A nanobody against a cytoplasmic protein from a Chloroflexota bacterium

The starting design was a nanobody that sat with its CDR2 and CDR3 loops against a cytoplasmic protein from a Chloroflexota bacterium. All structures here were predicted, and every binding outcome was computed from their interfaces, not measured.

The target sequence: MPERVVFVLFAGPEMPCKVQHALLFSRDIARNGGEAQVVFEGNAPKLLIELQQGQSKIAGLFKMCLDEGLIAGVCKGCAMVHGAVHAAQELGLPLLDGAFGHVSLVPYLRAGMNVIAL

The starting nanobody: QVQLQESGGGLVQAGGSLRLSCAASGRTFGIHSIGWFRQAPGKEREFVATVNLSTGITVYADFVKGRFTLSRDNAKNMVYLQMNSLKPEDTAVYYCGASKRNSLHIKSKYYDYWGQGTQVTVSS

Numbering is sequential along each chain and follows no antibody scheme. In the binder's CDR2, Ser54 hydrogen-bonded to target Arg4, Thr55 and Ile57 lay against Pro107 and Tyr108 of a target helix, and Val59 met target Pro94. CDR3 mostly recognized exposed backbone: its Arg101, Ser103, Ile106 and Lys107 hydrogen-bonded to the main chain of target Asp67, Gly69, Gly92 and Glu90, respectively. This design was the first incumbent, the best so far, on which each new variant was built and against which it was judged. All mutations were in the binder.

The first round changed arginine 101 to lysine and leucine 104 to methionine, and predicted binding was about the same. Lys101 still lay against target Gly69 but lacked arginine's hydrogen bond to Asp67, while Met104 settled onto target Pro94, which leucine had only grazed. Binder Ser54 also lost its bond to target Arg4. Better packing may have offset these losses, and neither mutation was kept.

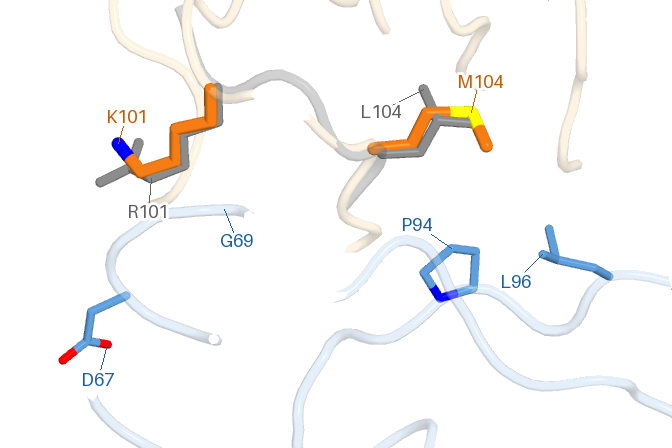
Arginine 101 to lysine and leucine 104 to methionine, with old side chains gray, new ones orange, and target Asp67, Gly69, Pro94 and Leu96 blue. Dashes in these pictures mark polar contacts in a single prediction; a bond that most other predictions lack is treated as absent in the text.

Mutating valine 59 to isoleucine together with tyrosine 110 to phenylalanine was predicted to diminish binding greatly. Val59 had rested on target Pro94, and Tyr110 had brushed target Leu66 and Leu91. Although the changes only added a methylene and removed a hydroxyl, the variant could not be placed reliably on the target, so neither could be singled out as the cause.

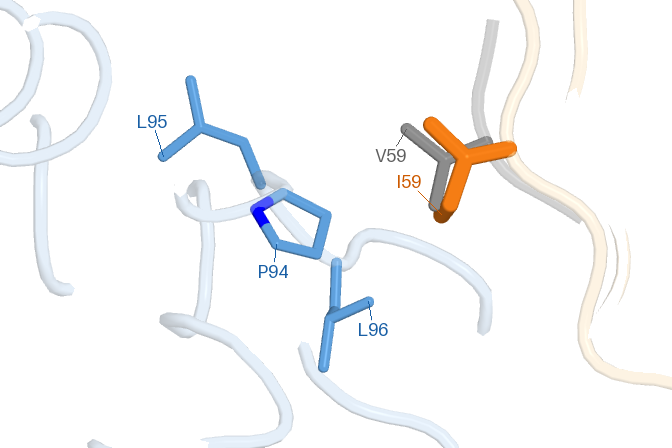
Valine 59 to isoleucine beside target Pro94, Leu95 and Leu96.

Serine 103 to alanine, in the third round, left predicted binding essentially unchanged. Serine had bonded to the backbone of target Gly69 through both its main chain and its hydroxyl. Alanine preserved the main-chain bond and packed against target Gln37 and Ala72, while binder His105 came to rest on target Leu66. The hydroxyl thus seemed dispensable, though serine was retained.

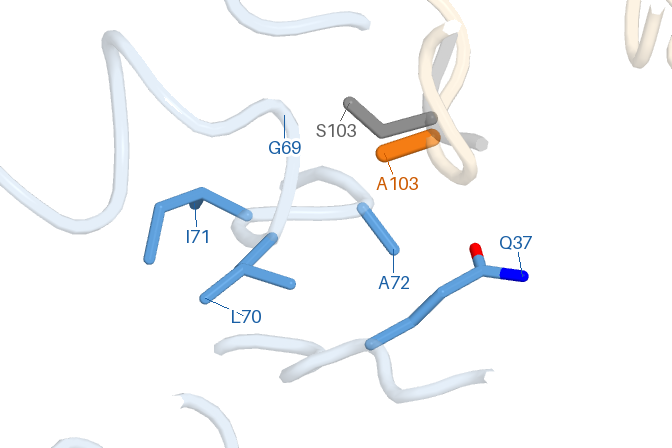
Serine 103 to alanine near target Gln37, Gly69 and Ala72.

With serine 103 changed to leucine, predicted binding was weaker. Leucine lay along target Gly69, Leu70 and Ile71 and made neither of serine's hydrogen bonds. Its branched side chain may have fitted this loop too poorly to repay what it displaced.

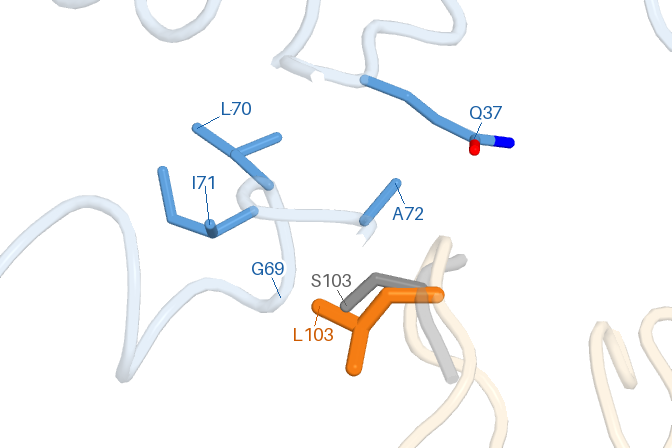
Serine 103 to leucine alongside target Gly69, Leu70 and Ile71.

The fifth round mutated histidine 105 to asparagine, with little effect on predicted binding. Histidine had made only glancing contact with target Leu66 and Gly92, whereas asparagine packed against Gly92 and hydrogen-bonded to its backbone. The new bond may simply have replaced one that the amide could make with water. The incumbent stayed.

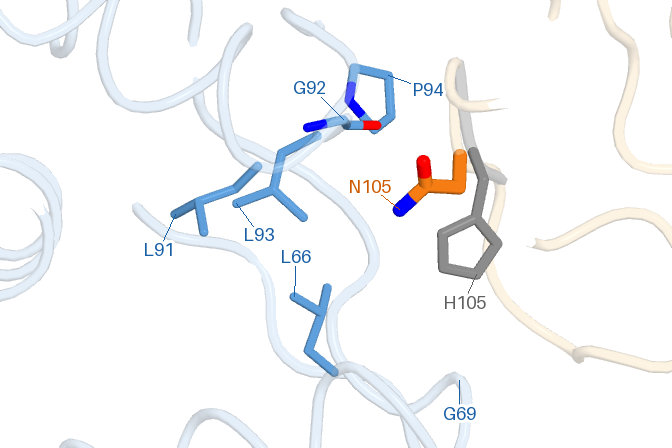
Histidine 105 to asparagine with target Leu66, Gly69 and Gly92.

Changing serine 103 to phenylalanine was predicted neither to stabilize nor to destabilize the complex appreciably. The bonds to target Gly69 disappeared and the ring leaned on target Gln37, while binder Asn52 and Ser54 gained hydrogen bonds to target Gln37 and Glu35, respectively. Such compensation could explain why phenylalanine was tolerated where leucine was not. The starting design remained the incumbent.

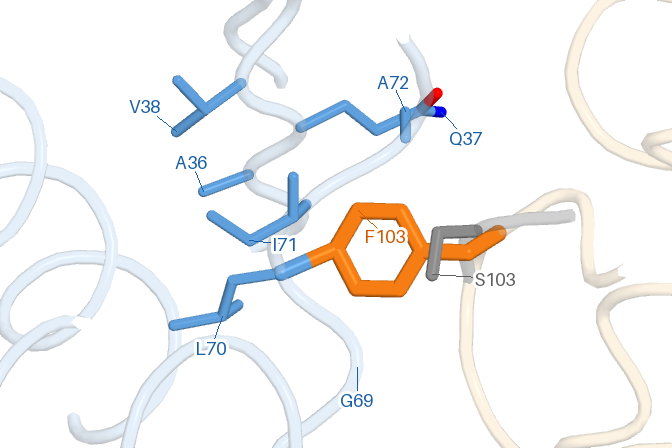
Serine 103 to phenylalanine near target Gln37, Gly69 and Ala72.

The seventh round combined asparagine 52 to lysine with asparagine 102 to phenylalanine, and the pair was predicted to boost binding. Asn52 had lacked a steady partner, but Lys52 formed a salt bridge with Glu35 on a target strand. Phe102 packed against that same glutamate, as asparagine had, now offering a broad aromatic face. The bond from binder Ser54 to target Arg4 was lost. Either charge pairing or packing might have supplied the gain, and this round alone could not separate them. Both mutations entered the new incumbent.

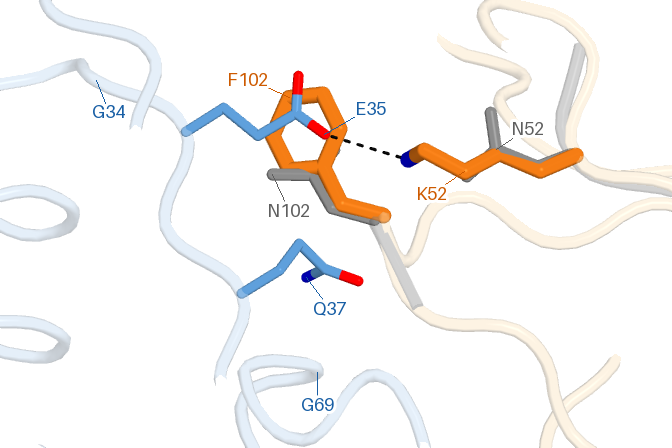
Asparagine 52 to lysine and asparagine 102 to phenylalanine beside target Gly34, Glu35 and Gln37.

Leucine 104 to glutamate and tyrosine 110 to aspartate, made together, were predicted to destabilize the complex severely. Leu104 had lightly touched target Pro94, and Tyr110 had skimmed target Leu66 and Asp67. No dependable arrangement emerged for the variant. Carboxylates would plausibly be unwelcome beside such nonpolar and acidic neighbors, though their separate effects were unknown.

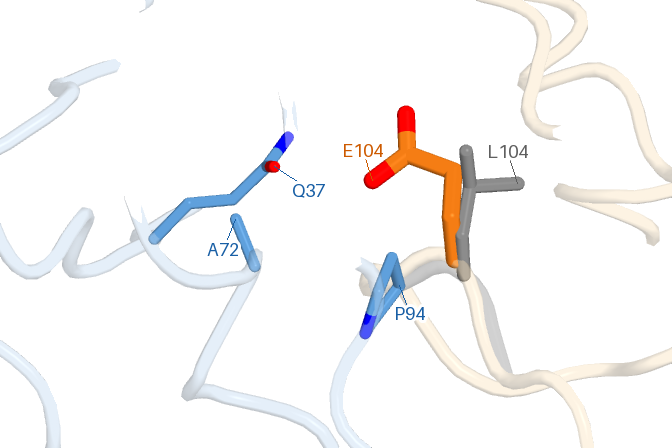
Leucine 104 to glutamate with target Gln37, Ala72 and Pro94.

After mutation of serine 103 to glycine, predicted binding was much weaker. The main-chain bond to target Gly69 survived, but the hydroxyl bond and packing there vanished, while binder Phe102 gained contact with target Gln37. Since alanine had been tolerated in the starting design, the missing hydroxyl was an unlikely explanation by itself. Removing the whole side chain may have left a gap or made CDR3 too flexible.

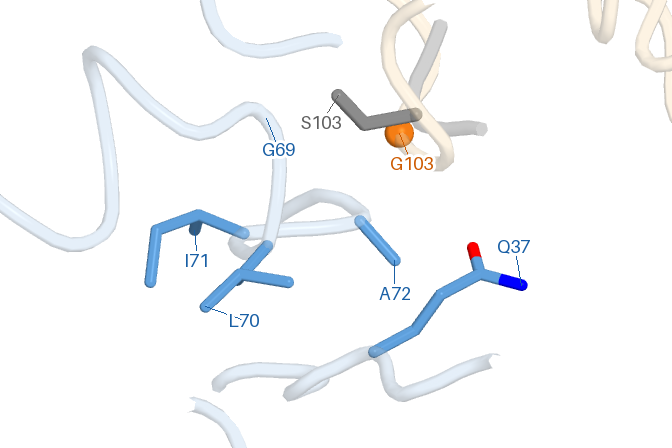
Serine 103 to glycine near target Gln37, Gly69 and Ala72.

The tenth round, serine 103 to arginine, was predicted to diminish binding sharply. Where serine had fitted closely against target Gly69, the variant yielded no trustworthy model of the complex. A long, charged side chain was probably hard to accommodate there.

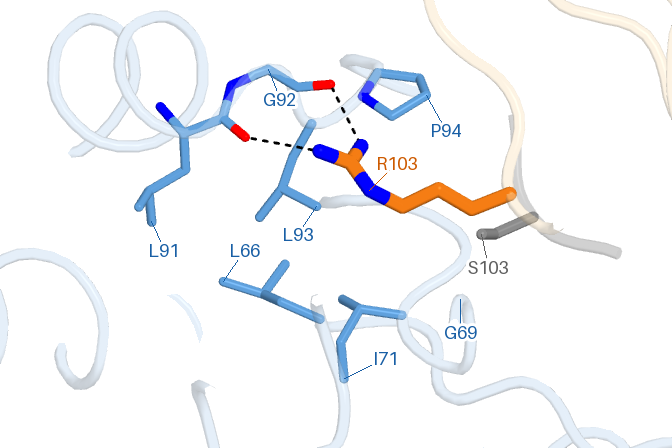
Serine 103 to arginine among target Leu66, Gly69, Ile71 and Gly92.

Pairing arginine 101 to tyrosine with lysine 107 to leucine made predicted binding far weaker. The two basic side chains had donated hydrogen bonds to the backbone of target Asp67 and Glu90, and without them the nanobody's position became uncertain. Long, positive donors likely suited these acidic helical segments, but the loss could not be divided between the mutations.

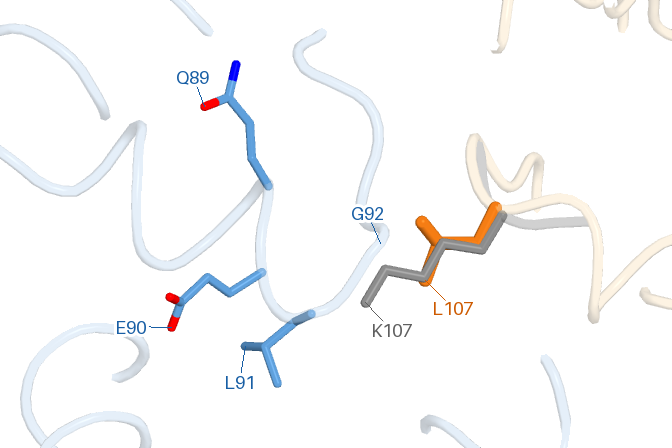
Lysine 107 to leucine beside target Gln89, Glu90, Leu91 and Gly92.

Isoleucine 57 to threonine was predicted to destabilize the complex greatly. Isoleucine had covered target Pro107 and Tyr108, and the variant found no convincing placement. The smaller, more polar threonine presumably could not supply the hydrophobic surface that those two rings needed.

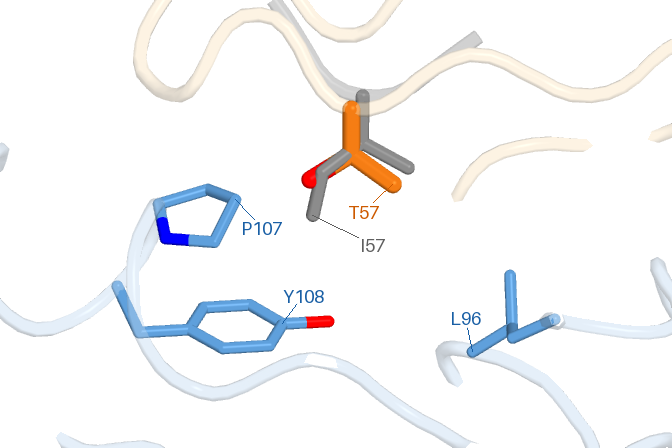
Isoleucine 57 to threonine with target Leu96, Pro107 and Tyr108.

In the thirteenth round, threonine 55 to arginine gave much weaker predicted binding. Threonine had sat against target Pro107, but the variant's contacts could not be assigned with confidence. Crowding, or repulsion from nearby target Arg4 and Arg110, was a possible cause.

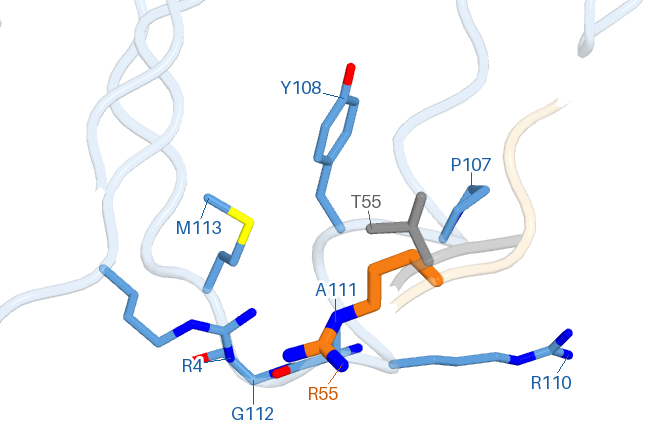
Threonine 55 to arginine, laid onto the earlier design's pose, near target Arg4, Pro107, Tyr108 and Arg110.

Mutation of histidine 105 to glycine was predicted to stabilize the complex. Histidine had only grazed target Leu66, Gly69 and Gly92, and glycine itself scarcely met Gly92. The gains appeared in its neighbors: binder Arg101 added a hydrogen bond to the backbone of target Leu66, and binder Ile106 and Lys107 packed against target Gln89 and Glu90, respectively. Removing an underused ring, or freeing the backbone to bend, may have let CDR3 settle closer. Gly105 joined Lys52 and Phe102 in the incumbent.

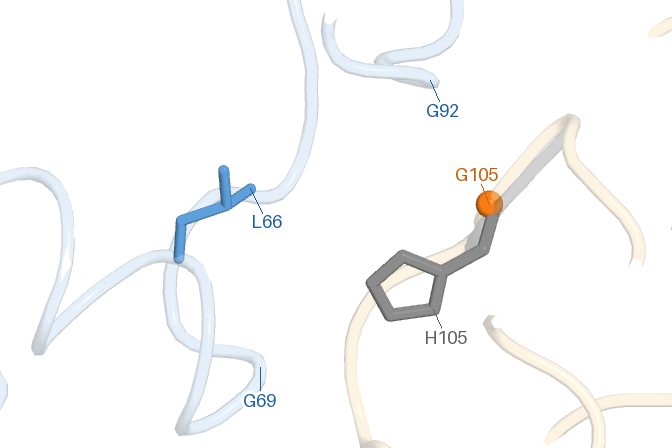
Histidine 105 to glycine with target Leu66, Gly69 and Gly92.

The fifteenth round changed isoleucine 106 to leucine, and predicted binding held steady. Leucine preserved the main-chain bond to target Gly92 and the packing against Gly92 and Pro94, while trading target Gln89 for Leu93. Binder Lys107 lost its packing against target Glu90. Either isomer appeared to serve, and isoleucine stayed.

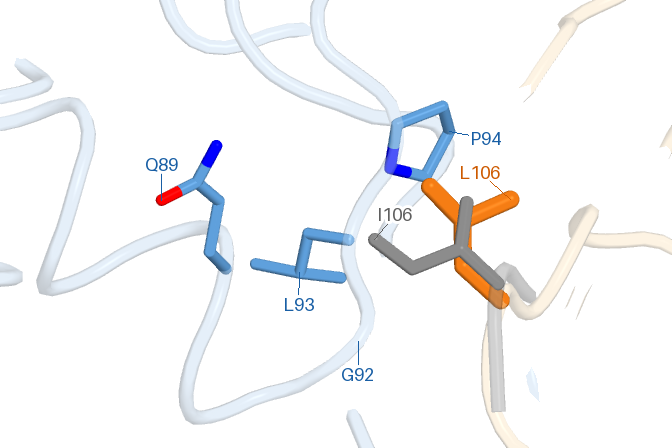
Isoleucine 106 to leucine beside target Gln89, Gly92, Leu93 and Pro94.

Returning lysine 52 to asparagine made little difference to predicted binding. The salt bridge to target Glu35 gave way to a faint contact with Gln37. Binder Ser54 regained its bond to target Arg4, binder Thr55 and Phe102 picked up target Tyr108 and Gln37, respectively, and binder Ser103 lost its packing against target Gly69. The salt bridge therefore seemed optional, which suggested that Phe102 had supplied much of the pair's earlier gain, although the new contacts may have compensated. The incumbent kept Lys52.

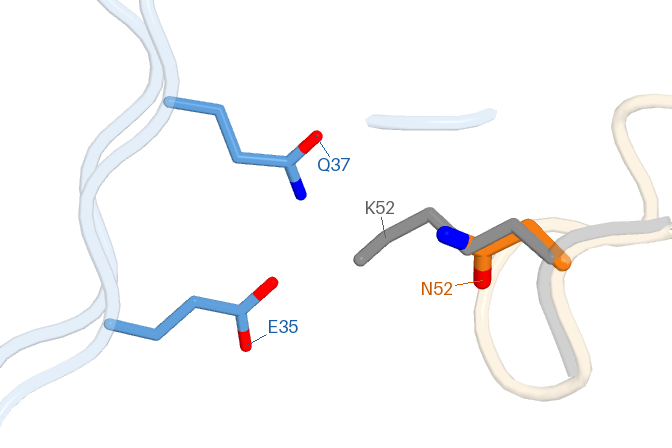
Lysine 52 to asparagine near target Glu35 and Gln37.

Leucine 104 to tyrosine was predicted to diminish binding by a wide margin. Leucine had lightly touched target Ala72, Gly92 and Pro94, whereas tyrosine packed against Pro94. The contacts did not explain the loss, since methionine had made the same contact in a tolerated double mutant.

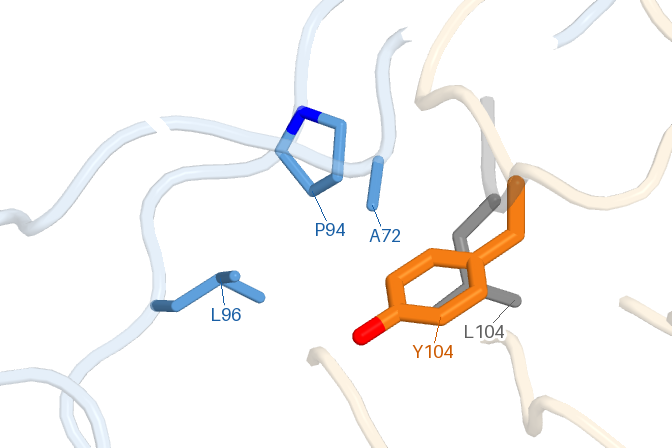
Leucine 104 to tyrosine with target Ala72, Pro94 and Leu96.

The best design overall came from the fourteenth round and carried asparagine 52 to lysine, asparagine 102 to phenylalanine and histidine 105 to glycine. Its predicted binding was much stronger than that of the starting design. Its interface was modelled with confidence and included binder Tyr110, now hydrogen-bonded to the backbone of target Leu91 and resting on Gly92.

Its sequence: QVQLQESGGGLVQAGGSLRLSCAASGRTFGIHSIGWFRQAPGKEREFVATVKLSTGITVYADFVKGRFTLSRDNAKNMVYLQMNSLKPEDTAVYYCGASKRFSLGIKSKYYDYWGQGTQVTVSS

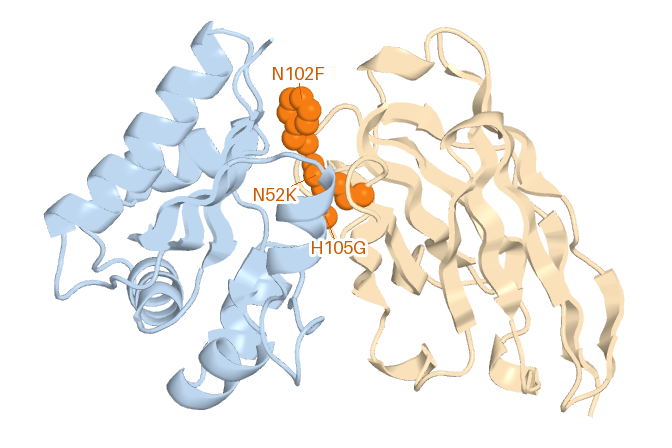
The whole final complex, with the target pale blue, the binder pale orange and the side chains that differ from the start as orange spheres.

For this target, the predictions favored a binder that gripped exposed backbone with CDR3 and covered nonpolar rings with CDR2. In CDR3, that meant main-chain bonds from serine 103 and an aliphatic residue at 106 to target Gly69 and Gly92, flanked by long basic donors at 101 and 107 and tyrosine at 110. Glycine was preferred at binder position 105, and probably phenylalanine at 102 against target Glu35, while the salt bridge from 52 was optional. In CDR2, the predictions favored compact threonine at 55 and hydrophobic isoleucine at 57 on the helix bearing target Pro107 and Tyr108, with valine retained at 59 over target Pro94. Binder position 103 tolerated alanine and phenylalanine but not leucine, glycine or arginine, so size alone was no guide. The predictions also disfavored arginine at 55, threonine at 57 and tyrosine at 104, along with three changes tested only as pairs: acids at 104 and 110, loss of the basic residues at 101 and 107, and isoleucine at 59 with phenylalanine at 110.